The target was Doc, the bacterial death on curing toxin.

Target sequence: MSGLFKIRYLSTAENDLDDIFDYILKDNPSAALSLLEKFDHSISQLALNPEIGVIPRDDRLKKLGYRMLIIDRYLVFYVVKTKTIQFRRVIHGARKYSFLL

Starting nanobody, numbered sequentially along its chain: ELQLVESGGGLVQAGGSLTVSCAASGRAFLIWQMGWSRQAPGKERELVAGITRGGVIEYADTVKGRFTISRDNAKNTLYLQMNSLKPEDTAMYYCAADSGVGGTFEFDYWGQGTQVTVSG

Every structure and every verdict on binding here came from computation rather than experiment.

## Step 1: Moving charges

The first step combined R27->G in the binder's CDR1 loop with V101->R and D108->Y in CDR3. The starting design, the first incumbent, had no reliable placement on Doc, so the old residues had no assignable contacts. With these mutations in place, predicted binding was weaker than for the incumbent. The variant's placement was also uncertain, leaving the loss unexplained.

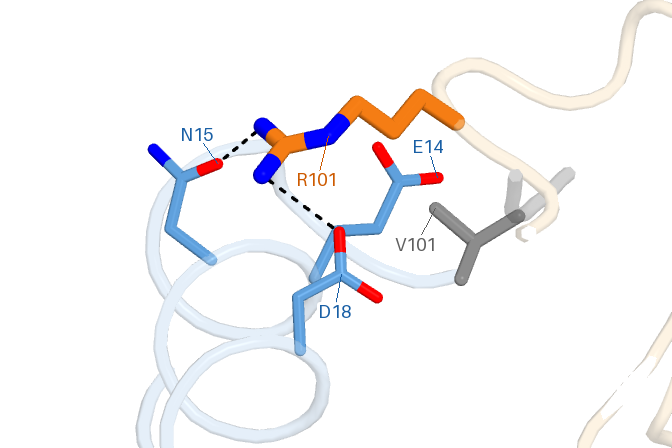
V101->R near Doc's E14, N15 and D18, with the old binder laid onto the new pose (old side chain gray, new one orange, target residues blue). In every panel, a dashed line is a polar contact in that particular model; some don't hold up in repeat predictions, and the text doesn't count them.

## Step 2: A proline in CDR1

A28->P put a rigid ring in place of a binder alanine with no known partner. The variant was predicted to underperform the incumbent. Proline restricts a loop's shape, but without a dependable pose there was no telling whether that mattered.

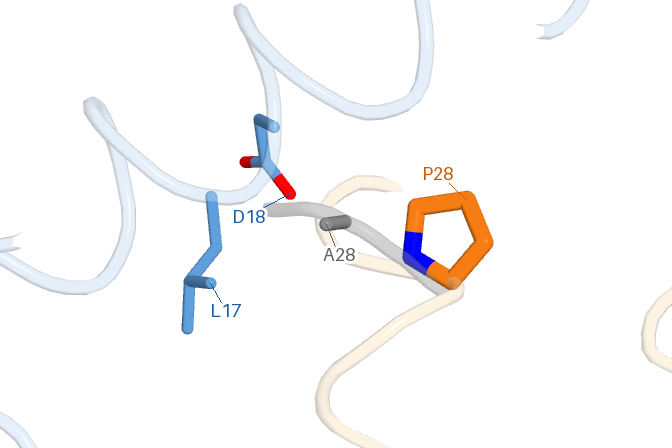
A28->P with Doc's L17 and D18.

## Step 3: Smaller in CDR1, larger in CDR3

R27->N, L30->V and S99->W changed three binder residues whose contacts were unknown. In the model, Doc was engaged worse than by the incumbent. No trustworthy interface emerged to suggest why.

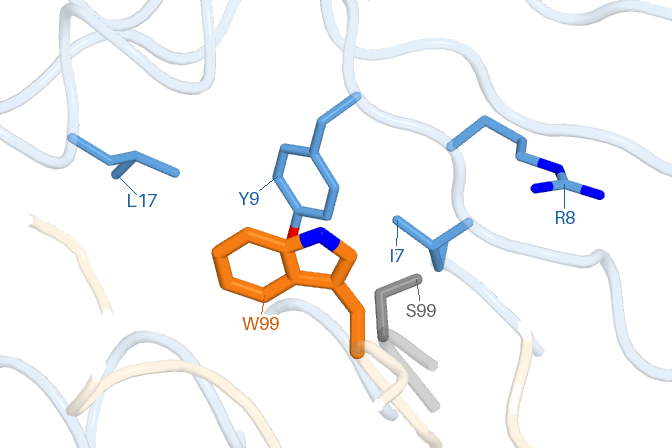
S99->W with Doc's I7, R8, Y9 and L17.

## Step 4: A charge reversal

Next came R27->D, A28->G and Y109->L, again with no starting contacts to go on. This binder was expected to bind less avidly than the incumbent. Its position on Doc remained unsettled, as did the cause.

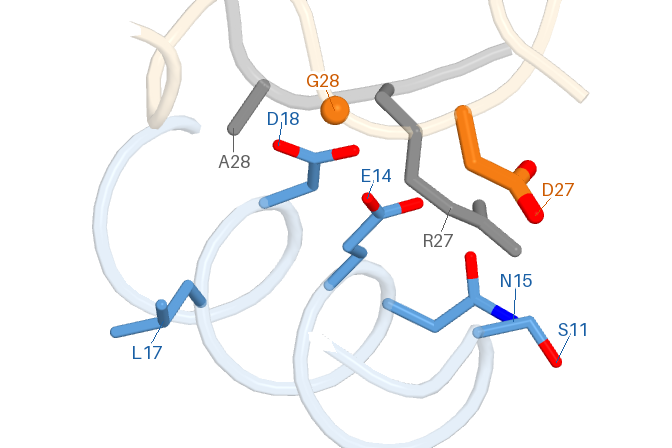
R27->D and A28->G with Doc's E14, N15 and D18.

## Step 5: All three loops

W32->I, R53->H and D108->W altered one residue in each binding loop, none with an established partner. Predicted affinity worsened. There was still no credible pose to interpret, and the starting design remained the incumbent.

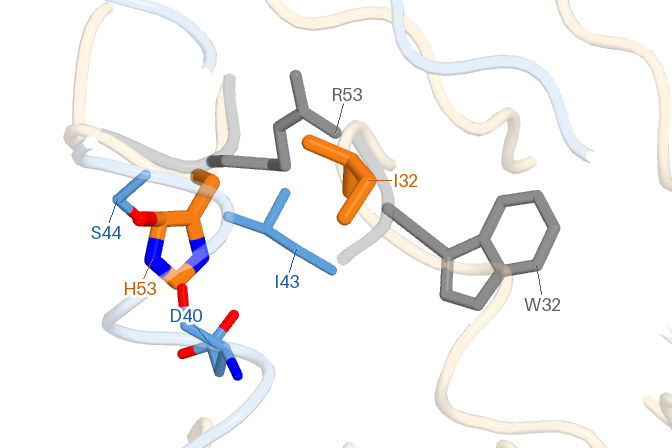
R53->H and W32->I with Doc's D40, I43 and S44, the old binder laid onto the new pose.

## Step 6: A side chain at position 54

G54->L replaced a CDR2 glycine, also without defined contacts, with a hydrophobic side chain. The computed verdict was a greatly improved binder, and it became the incumbent.

The nanobody now had a definite pose, with its L54 resting against L36, E37 and D40 on a Doc helix. Leucine can cover both another leucine and the carbon stems of acidic side chains, so it probably supplied an anchor that glycine could not.

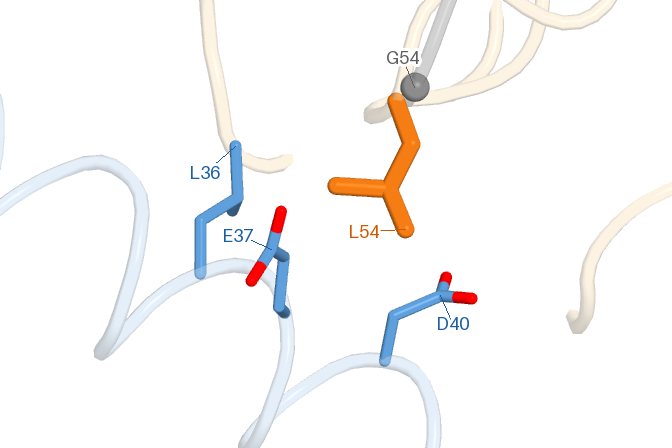
G54->L with Doc's L36, E37 and D40.

## Step 7: Redistributing polar groups

This step tried R27->I, A28->S and S99->N. The binder's R27 had formed salt bridges with Doc's D18 and D19, A28 had touched D18, and S99 had lain against Y9 while hydrogen bonding to the backbone of I7. With the mutations in place, predicted binding was far weaker than for the incumbent.

S28 hydrogen bonded to Doc's D18, but I27 only grazed that residue and N99 lost the bond to I7. The binder's I31 and W32 also let go of Doc's Y9. Removing a positive charge from an acidic patch was a plausible cause, though the mutations were not tested separately.

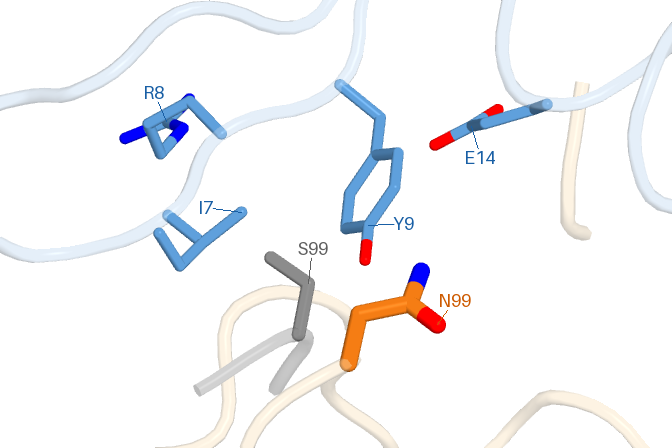
S99->N with Doc's I7, R8, Y9 and E14.

## Step 8: Tyrosine at position 99

S99->Y changed only the serine beside Doc's I7 and Y9. This binder was predicted to outperform the incumbent, and Y99 was carried forward with L54.

The tyrosine gave up the bond to Doc's I7, stayed against Y9 and reached E14 with a hydrogen bond. CDR1 adjusted too, with R27 gaining Doc's N15 while L30 and I31 lost some contacts. A ring for packing, tipped with a hydroxyl, likely suited this partly aromatic, partly acidic surface.

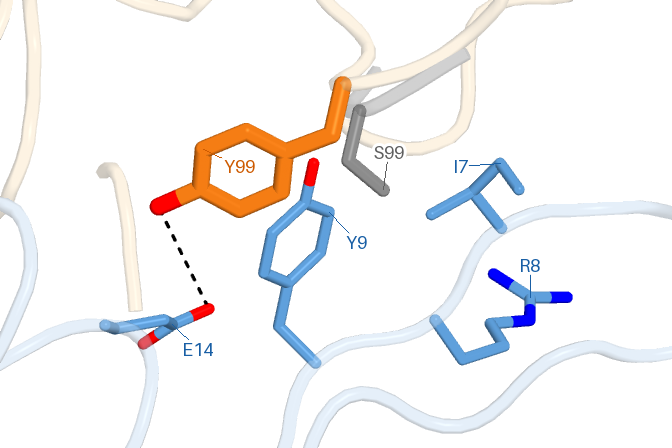
S99->Y with Doc's I7, R8, Y9 and E14.

## Step 9: Proline on a new background

A28->P returned, now that the binder's A28 sat against Doc's D18 and made a backbone hydrogen bond to it. In the model, the target was engaged far worse than by the incumbent.

P28 touched Doc's D18 and D22, but the hydrogen bond vanished, the pose moved and R27 left Doc's N15. Proline has no backbone NH to donate, which may have been costly in this setting.

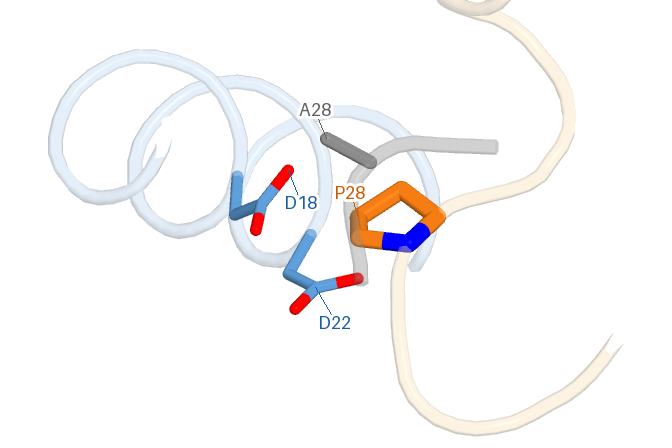
A28->P with Doc's D18 and D22, the old binder laid onto the new pose.

## Step 10: Swapping isomers, adding an acid

L30->I and I31->L came with T104->D. The binder's L30 had contacted Doc's F21 and L25, I31 had met Y9, F21 and F39, and T104 had just brushed M1. The variant was expected to bind more avidly than the incumbent, and all three mutations were kept.

In a shifted pose, I30 met Doc's F21 and L33, and L31 met L17 and F21. The binder's R27 gained a salt bridge to E14, and its V101 reached D40. D104 had no consistent partner. A better fit on the hydrophobic patch was one possible explanation, but no single mutation could be credited.

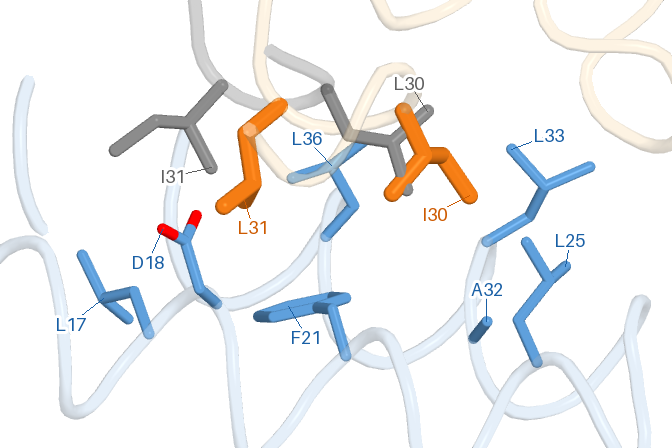
I31->L and L30->I with Doc's L17, F21, L25 and L33.

## Step 11: Exchanging aromatics

The mutations were R27->N, I30->Y and Y99->F. The binder's R27 had paired with Doc's E14 and D18, I30 had touched F21 and L33, and Y99 had leaned on Y9. Predicted affinity worsened sharply.

The binder could no longer be placed reliably, so there were no new contacts to read. Lost charge pairing or crowding at position 30 might have contributed.

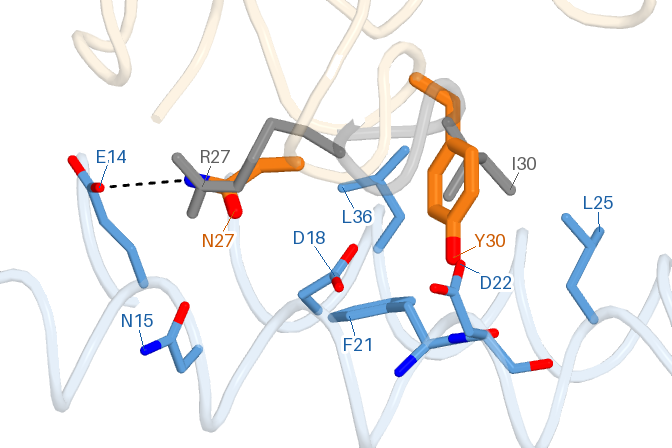
I30->Y and R27->N with Doc's E14, D18, F21 and L25.

## Step 12: A polar residue at position 101

V101->N replaced a binder valine nestled against Doc's D40 and I43. The computed verdict was a severely impaired binder.

N101 left both partners and only skimmed Doc's F5, K6 and I7, and contacts gained elsewhere did not compensate. Since the two side chains are similar in size, the result suggested that this site preferred a nonpolar one.

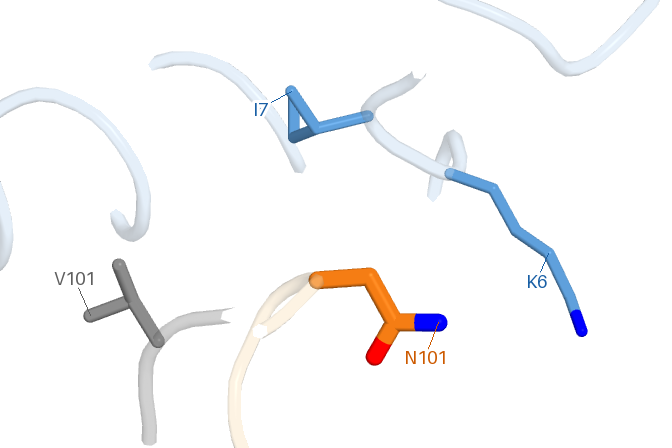
V101->N with Doc's K6 and I7.

## Step 13: Three lysines

A28->K, R53->K and L54->K came together. The binder's A28 had bonded to Doc's D18, R53 had touched L36 and formed a salt bridge with D40, and L54 had covered L36, E37 and D40. With the lysines in place, predicted binding was far weaker than for the incumbent.

K28 added a salt bridge to Doc's D22 and K53 preserved the one to D40, but the pose shifted and K54 hardly reached E37. Losing the leucine anchor was a likely contributor, despite the nearby acids that might have welcomed a lysine.

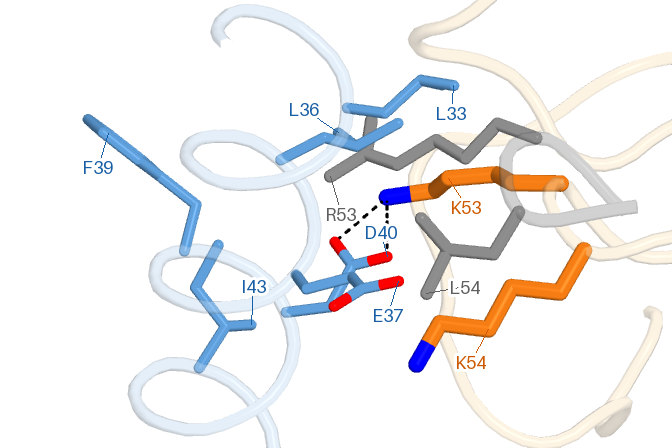
R53->K and L54->K with Doc's L36, E37 and D40.

## Step 14: Positive charge in two loops

A28->K was next combined with Y99->V and V101->R. The old residues had contacted Doc at D18, at Y9, and at D40 and I43, respectively. The binder was predicted to underperform the incumbent by a wide margin.

K28 again paired with Doc's D22, and V99 touched Y9 and E14. R101 abandoned the valine's site, bonding to the backbone of Doc's I7 and approaching the positively charged R8. Repulsion and lost packing may have outweighed the new salt bridge.

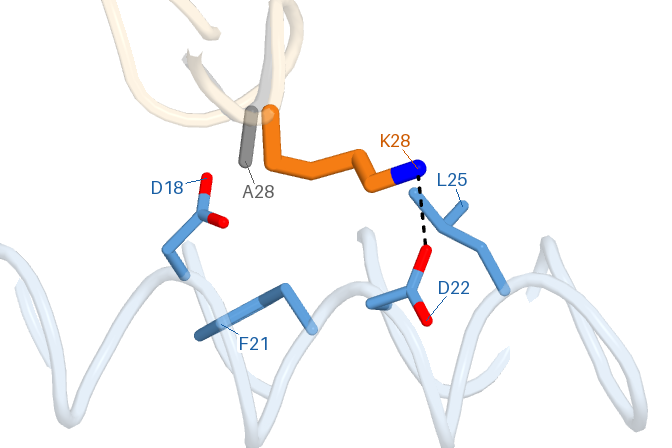
A28->K with Doc's D18, F21, D22 and L25.

## Step 15: Trading leucine and tyrosine

This step tried R27->S, L54->Y and Y99->L. The binder's R27 had bridged Doc's E14 and D18, L54 had covered L36, E37 and D40, and Y99 had met Y9. In the model, Doc was engaged far worse than by the incumbent.

Y54 hydrogen bonded to Doc's D40 and the helix backbone but no longer packed against L36. S27 offered D18 a hydrogen bond in place of the salt bridges, while L99 touched Y9 and E14. The new bonds apparently could not replace the lost charge pairing and hydrophobic contact.

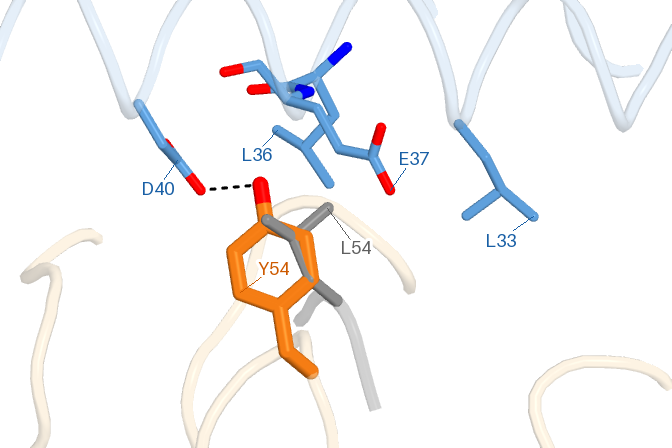
L54->Y with Doc's L33, L36, E37 and D40.

## Step 16: Proline with two shorter side chains

A28->P was joined by W32->L and E106->D. The binder's A28 had held its backbone bond to Doc's D18, W32 had lacked a stable partner, and E106 had scarcely reached K6. The variant was expected to bind more avidly than the incumbent, and replaced it.

D106 formed salt bridges with Doc's K6 and R8, while L32 made no lasting contact. P28 again lost the backbone bond and touched D18 and D22, but this time R27 gained a hydrogen bond to Doc's N15, and Y99 gained a backbone bond to Y9. Since proline alone had twice fared worse, the new salt bridges may have offset its cost, although the background had changed too.

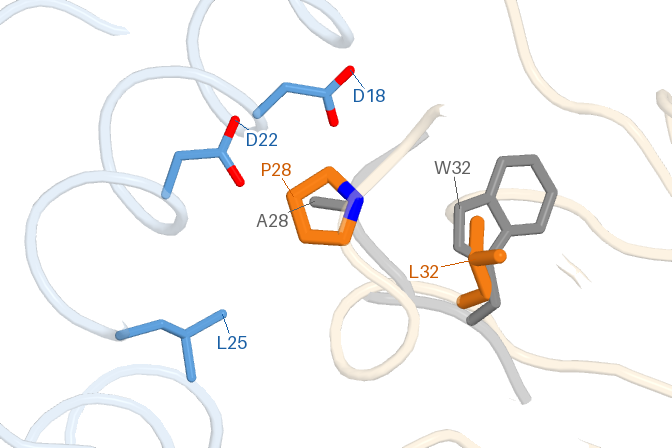
A28->P and W32->L with Doc's D18, D22 and L25.

## What Doc wants from a binder

The step 16 design was the best overall, with a confidently modelled interface and far better predicted binding than the start. It carried A28->P, L30->I, I31->L, W32->L, G54->L, S99->Y, T104->D and E106->D.

Final sequence: ELQLVESGGGLVQAGGSLTVSCAASGRPFILLQMGWSRQAPGKERELVAGITRLGVIEYADTVKGRFTISRDNAKNTLYLQMNSLKPEDTAMYYCAADYGVGGDFDFDYWGQGTQVTVSG

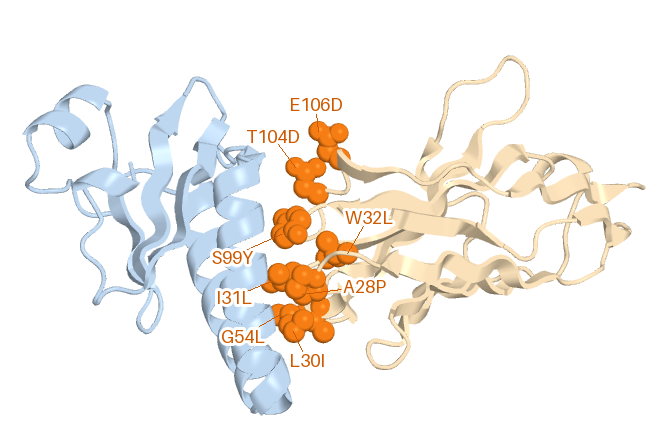
The final complex, with Doc pale blue, the binder pale orange and side chains that differ from the start as orange spheres.

The clearest lessons came from single mutations. The predictions favored leucine at binder position 54 against Doc's L36, E37 and D40, a compact nonpolar valine at 101 against D40 and I43, and tyrosine at 99 against Y9, within hydrogen bonding reach of E14 or D18.

Around these, the favored design matched Doc's chemistry patch by patch. Its aliphatic I30 and L31 covered Doc's L17, F21, L25 and L36. Its R27 paired with Doc's E14 and D18, and its R53 with D40, while aspartates at 104, 106 and 108 met Doc's basic K6 and R8.

The predictions disfavored polar or charged side chains at 101 and every variant that gave up R27 or L54, though neither was replaced alone. Proline at 28 depended on its company, and extra salt bridges or hydrogen bonds did not rescue designs that surrendered the hydrophobic packing at 54 or 101.